Mutations in an antibody Fv modelled against a glutathione S-transferase C-terminal domain-containing protein

Target, a glutathione S-transferase C-terminal domain-containing protein from Gammaproteobacteria: MAFSQTDPNNYLHSQSANALPEMLAMITQFDTEFKGLLERYRCAKRYHEPTLTTDRQACEQYISKLELRLIQHQYLISNHPSLADLALMPFIRQFARVERQWYLQAPYPKLRQWLNHYLQSKMFTKVMAQYPLWLETKQDYIFGHGQ

Starting Fv, with the heavy and light chains each numbered sequentially: VH: QVQLPESGPRLVKPSETLSLTCSVSGESISGSDYFWTWIRQHPGKGLEWIGNIYSKGRTIYSPSLKTRLTISIDTSKNQFYLRLNSATAADTAVYYCARLVFDDGSDFVIFLGMDVWGQGTTVTVSS VL: DIVMTQSPLSLPVTPGEPASISCRSSQSLLLLNGSSQLDWYLQKPGQSPQLLIYLASNRASGVPDRFSGSGSGTYFTLKISRVEAEDVGVYYCMQQFGFIATFGQGTKVEIK

Every structure and outcome below reflects how a predictive model saw the interface, and none was measured in a laboratory.

(1) Light G98D, in CDR-L3, scored far below its parent, the starting Fv. Light Gly98 had only grazed target Ser64, and with aspartate there the antibody could not be placed reliably on the target. The new carboxylate may have been unwelcome near target Glu60, which carries the same charge, although this could not be checked without a dependable structure. The mutation was discarded.

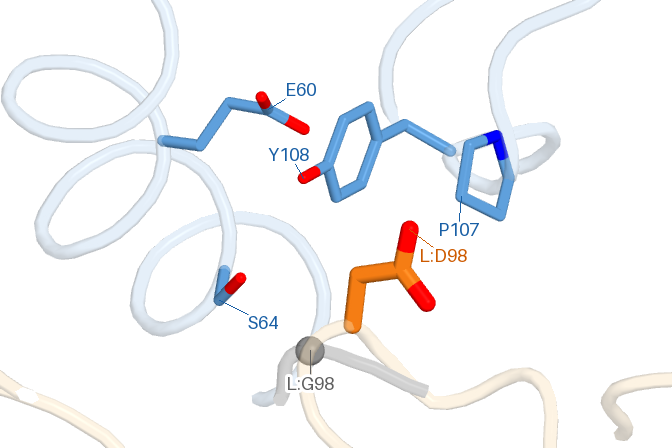
Light G98D near target Glu60, Ser64, Pro107 and Tyr108, with the old side chain gray, the new one orange and target residues blue, as in all close-ups. Each close-up shows one of several predicted models, with close polar atoms joined by dashes; the text counts only contacts that most of the models share.

(2) With light L32W, in CDR-L1, predicted affinity fell sharply. Light Leu32 had rested against target Gln61 and Tyr62 while its backbone formed a hydrogen bond to Gln61. The mutant gave no trustworthy model of the complex. A rigid indole is much larger than a leucine side chain and may have pushed the loop away from the target helix, so that added hydrophobic surface brought no benefit. Leucine was retained.

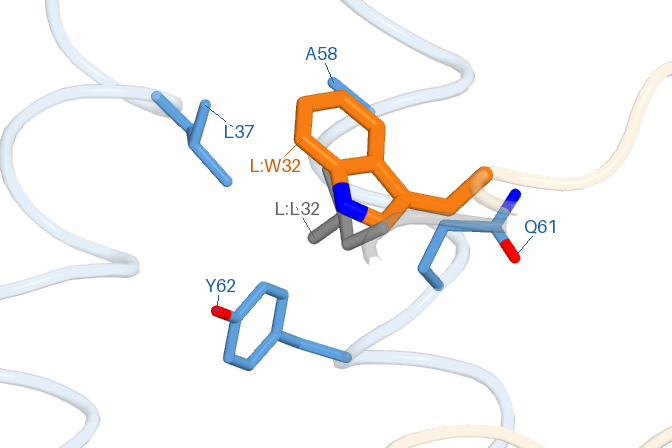
Light L32W with target Leu37, Ala58, Gln61 and Tyr62.

(3) Light L31V, at the adjacent position, had a strongly negative predicted effect. Light Leu31 had lain against target Gln61, and the valine mutant had no well-defined docking geometry. Valine is shorter and branches next to the backbone, so it may have failed to reach the glutamine or altered the shape of the loop. The parent was unchanged.

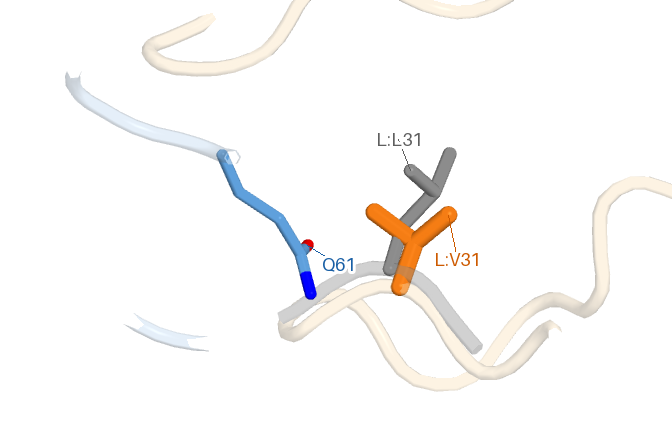
Light L31V beside target Gln61.

(4) The double mutant carrying heavy S106N and light S28M scored far below the parent. Both serines had made hydrogen bonds through their main chains, heavy Ser106 in CDR-H3 to target Lys65 and light Ser28 in CDR-L1 to target Gln57. The mutant's position on the target was uncertain. Larger side chains might have disturbed either loop, but the loss could not be assigned to one mutation, and neither was kept.

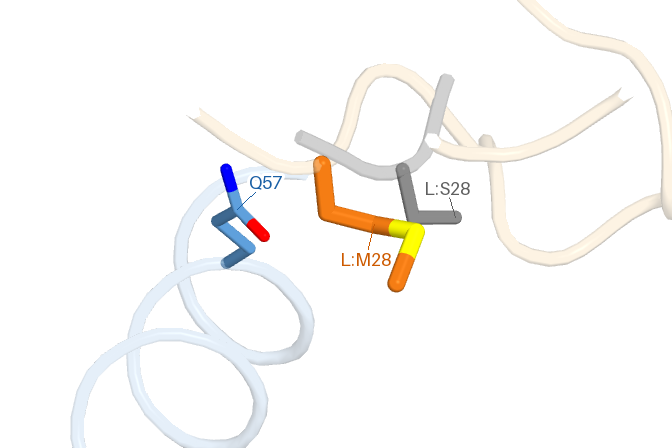
Light S28M, from the double mutant, beside target Gln57.

(5) Predicted affinity fell with light F97S, in CDR-L3. The ring of light Phe97 had covered target Gln57 and Gln61, which lie a turn apart on a helix, and no reliable arrangement of the complex emerged with serine. Glutamine is polar at its tip, but its methylene groups and flat amide offer a good surface for an aromatic ring. Serine was probably too small to cover that surface, and phenylalanine stayed.

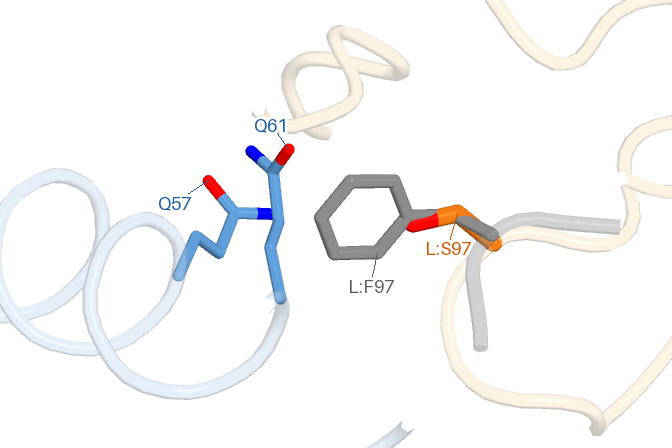
Light F97S, with the mutant laid onto the parent's pose, near target Gln57 and Gln61.

(6) For heavy R58M, in CDR-H2, the predicted effect was large and negative. Heavy Arg58 had donated hydrogen bonds to the backbone of target Leu70, Ile71 and His73, where a helix gives way to a loop, and had leaned on Leu70, Ile71 and Lys110. The mutant could not be docked with confidence. Carbonyls at the end of a helix lack their usual partners and suit a guanidinium group, whereas methionine has no donor to offer them. That loss apparently outweighed any relief from removing a positive charge near target Lys110, so arginine remained.

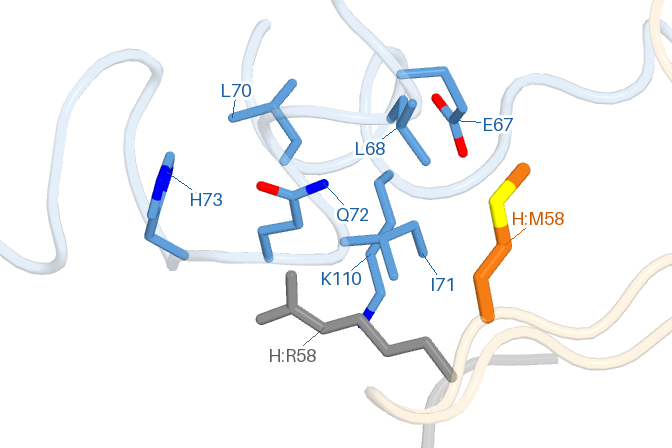
Heavy R58M among target Glu67, Leu68, Leu70, Ile71, Gln72, His73 and Lys110.

(7) Light S28I scored below the parent and was dropped. The main chain of light Ser28 had bonded to target Gln57, while the isoleucine mutant lacked a dependable binding geometry. Any backbone could in principle make that bond, so the contact alone did not explain the result. A bulky hydrophobic side chain may have fitted poorly here, which would agree with the methionine in mutant 4, although that case was confounded by its second mutation.

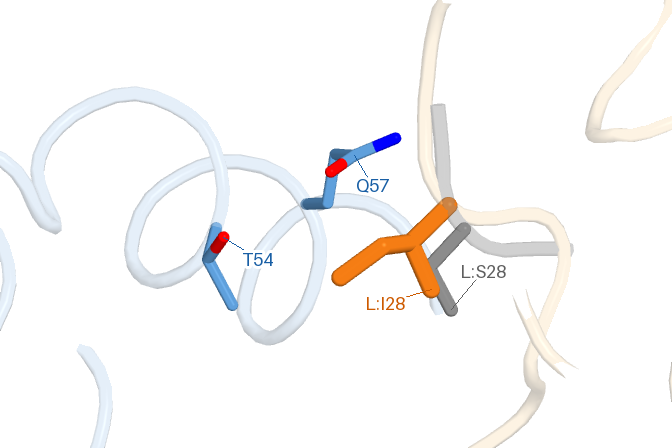
Light S28I near target Thr54 and Gln57.

(8) With heavy D107S, in CDR-H3, predicted affinity rose. Serine preserved the hydrogen bond that heavy Asp107 had made to target Gln29, and heavy Asp104 gained contact with target Leu68. Other contacts lapsed, namely heavy Arg58 with the backbone of target His73, heavy Phe108 with target Tyr62, and heavy Val109 with target Ser64. These exchanges did not clearly account for the gain. A neutral group may have served Gln29 equally well while costing less to withdraw from water than a carboxylate. This mutant became the parent.

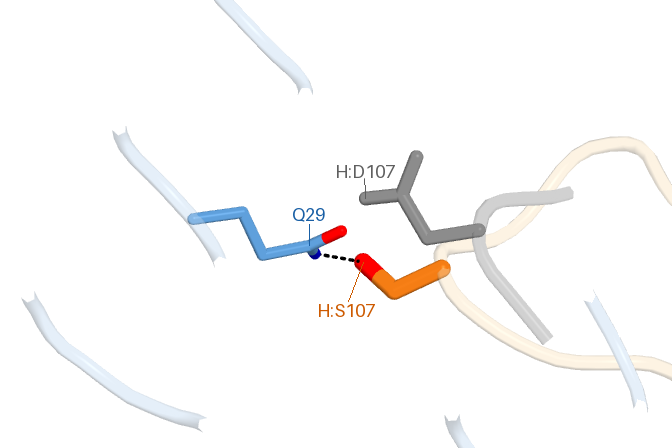
Heavy D107S beside target Gln29.

(9) Heavy Y54H, in CDR-H2, scored about level with the new parent. Heavy Tyr54 had touched both target Ile71 and Gln72, whereas the smaller histidine ring reached only Ile71. Heavy Phe35 also lost contact with target Ile71, and the hydrogen bonds from heavy Arg58 to the target Leu70 backbone and from heavy Asp104 to target Gln72 disappeared. The tolerance of these losses suggested that a ring against Ile71 supplied most of what this position contributed. Tyrosine was kept.

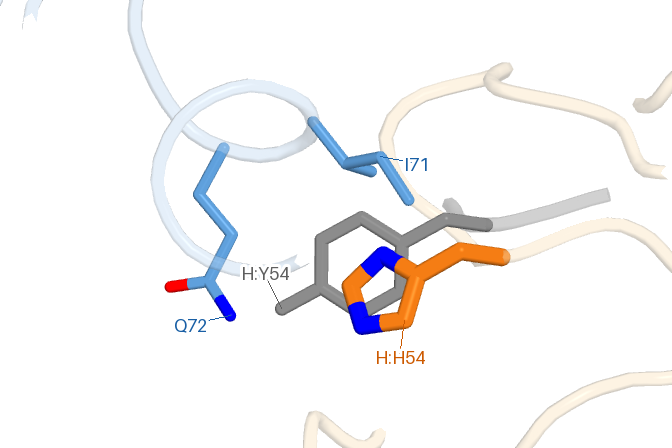
Heavy Y54H with target Ile71 and Gln72.

(10) The predicted effect of heavy S107N was neutral. Asparagine maintained the hydrogen bond to target Gln29 and also pressed against that residue, while heavy Tyr54 acquired a hydrogen bond to target Gln72. The additions brought no evident advantage, and serine remained. Since asparagine resembles the original aspartate in size yet performed like serine, the earlier gain probably came from removing the charge, perhaps because target Glu33 lay nearby.

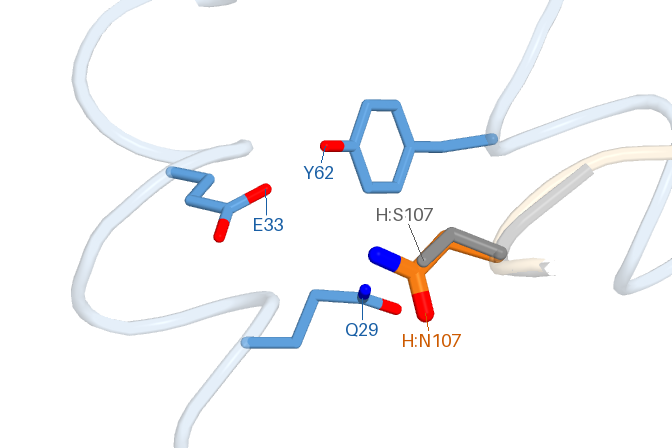
Heavy S107N near target Gln29, Glu33 and Tyr62.

(11) Heavy K56S, in CDR-H2, scored above the parent. Heavy Lys56 had bonded to the backbone of target Gln72 in the starting Fv, but in the current parent it only brushed that residue. Serine formed a hydrogen bond to the backbone of target Ile71 and sat against Gln72. A short hydroxyl side chain probably suited the end of this helix because it could reach a carbonyl without the cost of ordering a long, flexible lysine. The mutation was carried forward alongside heavy D107S.

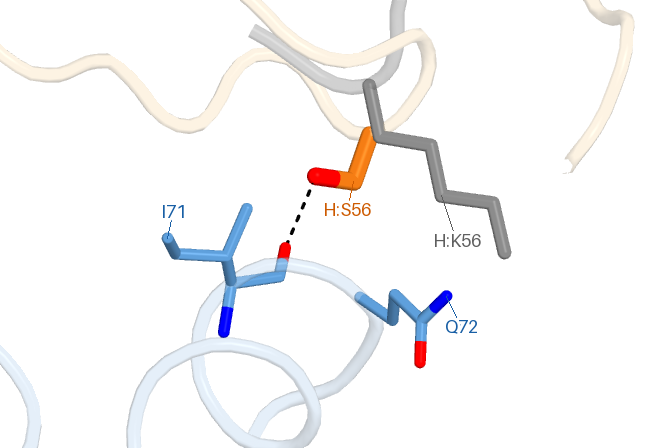
Heavy K56S with target Ile71 and Gln72.

(12) Predicted affinity was essentially unchanged by heavy D104E, in CDR-H3. Like heavy Asp104, the glutamate lay against target Leu68 and formed a hydrogen bond to target Gln72, but the bond from its main chain to target Lys65 was missing. The site seemed to accommodate an extra methylene group without benefiting from it, and the mutation was not adopted.

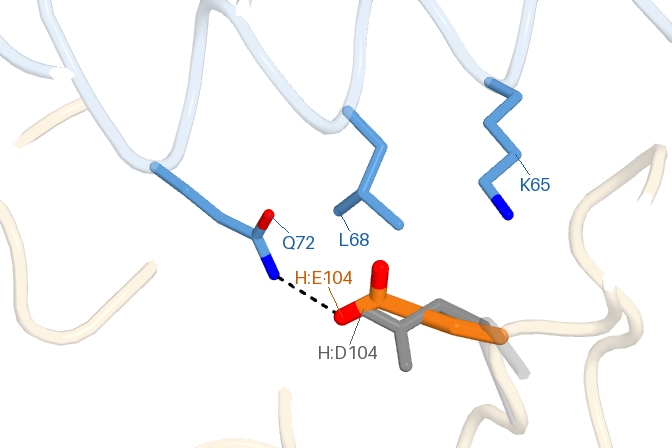
Heavy D104E with target Lys65, Leu68 and Gln72.

(13) Light G98N had a positive predicted effect. Where glycine had skimmed only target Ser64, asparagine made glancing contact with target Glu60, Ser64, Pro107 and Tyr108, and heavy Ile60 came to rest on target Pro109. The amide may have loosely filled the space between the helix and the neighboring loop of the target, or steadied CDR-L3. The contrast with the similarly sized aspartate of mutant 1 pointed to charge as the earlier problem, although the two were tested in different parents. Light Asn98 was carried forward.

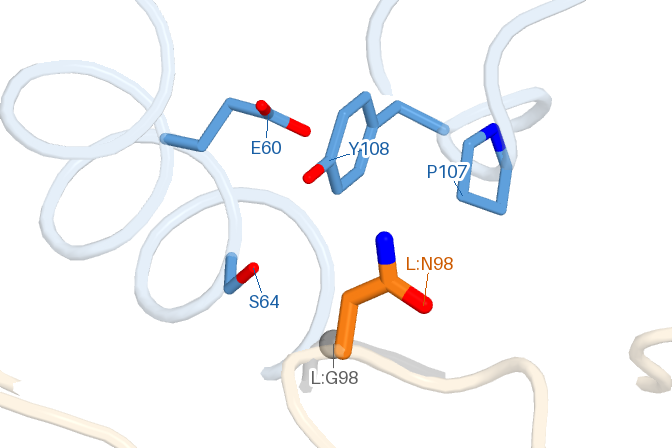
Light G98N near target Glu60, Ser64, Pro107 and Tyr108.

(14) Heavy D104E, tested in the parent that now carried light Asn98, scored about the same as that parent. The glutamate preserved the aspartate's contacts with target Lys65, Leu68 and Gln72 and added a salt bridge to Lys65, while heavy Ser106 lost its main-chain bond to the same lysine. The exchange may have been even, and salt bridges near solvent often contribute little. Aspartate was again retained.

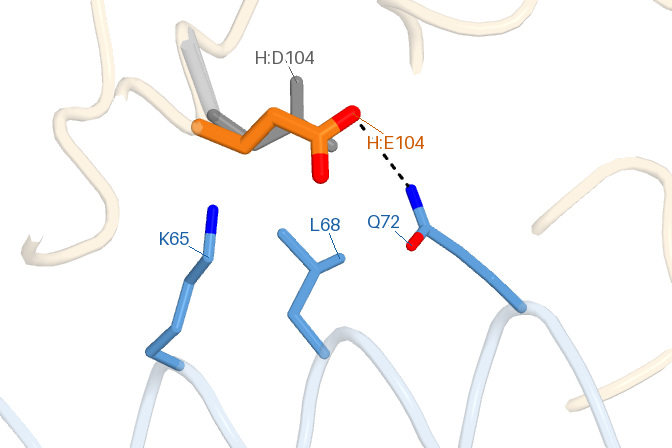
Heavy D104E in the updated parent, with target Lys65, Leu68 and Gln72.

(15) With light F99L, in CDR-L3, predicted affinity fell steeply. Light Phe99 had spanned target Ser64, Glu67, Leu68, Ile71 and Tyr108, but leucine touched only Glu67. Heavy Arg58 lost its bond to the target Ile71 backbone and moved away from target Lys110, and heavy Ile60 left target Pro109. Contact between heavy Val109 and target Ser64 and a main-chain bond from light Leu30 to target Gln61 did not compensate. Hydrophobicity alone was evidently insufficient, and the broad ring probably helped seat the neighboring heavy-chain loop as well. The mutation was rejected.

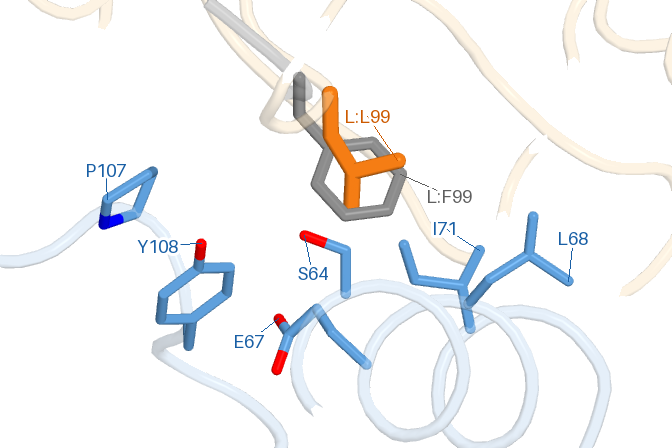
Light F99L among target Ser64, Glu67, Leu68, Ile71, Pro107 and Tyr108.

(16) The mutant combining heavy T59A and light I100R scored above the parent, and both mutations were kept. Heavy Thr59, in CDR-H2, had made no persistent target contact, whereas the alanine's backbone bonded to target Lys110. Light Arg100, in CDR-L3, retained the isoleucine's contact with target Pro107 and added hydrogen bonds to the backbone of target Gln105 and Ala106, despite approaching the like-charged target Arg112. Heavy Ser56 settled against target Gln72 again, heavy Arg58 lost its bond to the target Ile71 backbone and drew away from Lys110, and light Phe99 left target Tyr108. The new hydrogen bonds plausibly explained the gain, but the two mutations could not be credited separately.

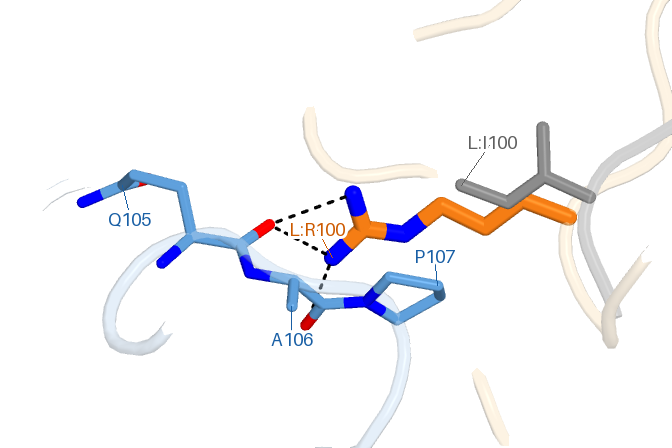
Light I100R, from the double mutant, with target Gln105, Ala106 and Pro107.

Mutant 16 was the best design overall, scoring far above the starting Fv with a confidently predicted interface. It carried heavy K56S, T59A and D107S together with light G98N and I100R.

Final Fv: VH: QVQLPESGPRLVKPSETLSLTCSVSGESISGSDYFWTWIRQHPGKGLEWIGNIYSSGRAIYSPSLKTRLTISIDTSKNQFYLRLNSATAADTAVYYCARLVFDDGSSFVIFLGMDVWGQGTTVTVSS VL: DIVMTQSPLSLPVTPGEPASISCRSSQSLLLLNGSSQLDWYLQKPGQSPQLLIYLASNRASGVPDRFSGSGSGTYFTLKISRVEAEDVGVYYCMQQFNFRATFGQGTKVEIK

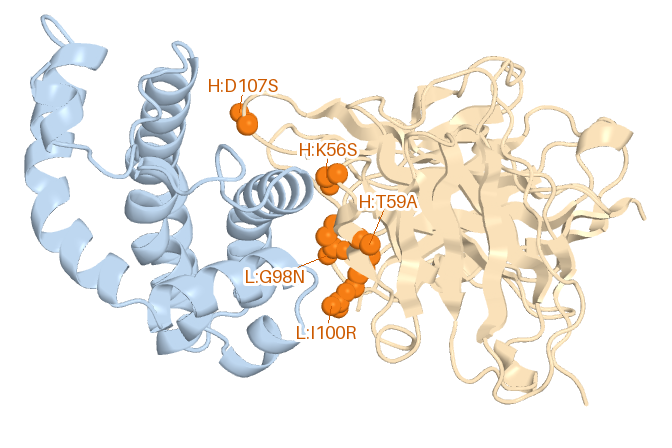
The whole final complex, with the target pale blue, the Fv pale orange and side chains that differ from the start shown as orange spheres.

Taken together, the predictions favored close coverage of the target helix running from Gln57 to Gln72. Its Leu68 and Ile71 patch called for aromatic and hydrophobic side chains, above all light Phe99, supported by heavy Phe35, Tyr54, Ile60, Phe102 and Val109. Target Gln57 and Gln61 were best covered by light Phe97, Leu31 and Leu32, with serine left at light position 28.

Around that core, the predictions favored hydrogen-bond donors directed at the target's backbone: heavy Arg58 and Ser56 at the helix end and, with less certainty because it arrived with heavy Ala59, light Arg100 at target Gln105 and Ala106. Neutral polar residues were preferred at light position 98 and heavy position 107, whereas either acidic residue served at heavy position 104, near target Lys65. Changes to avoid were aspartate at light position 98, smaller side chains at light positions 31, 97 and 99, bulky hydrophobic replacements at light positions 28 and 32, and removal of the guanidinium group at heavy position 58.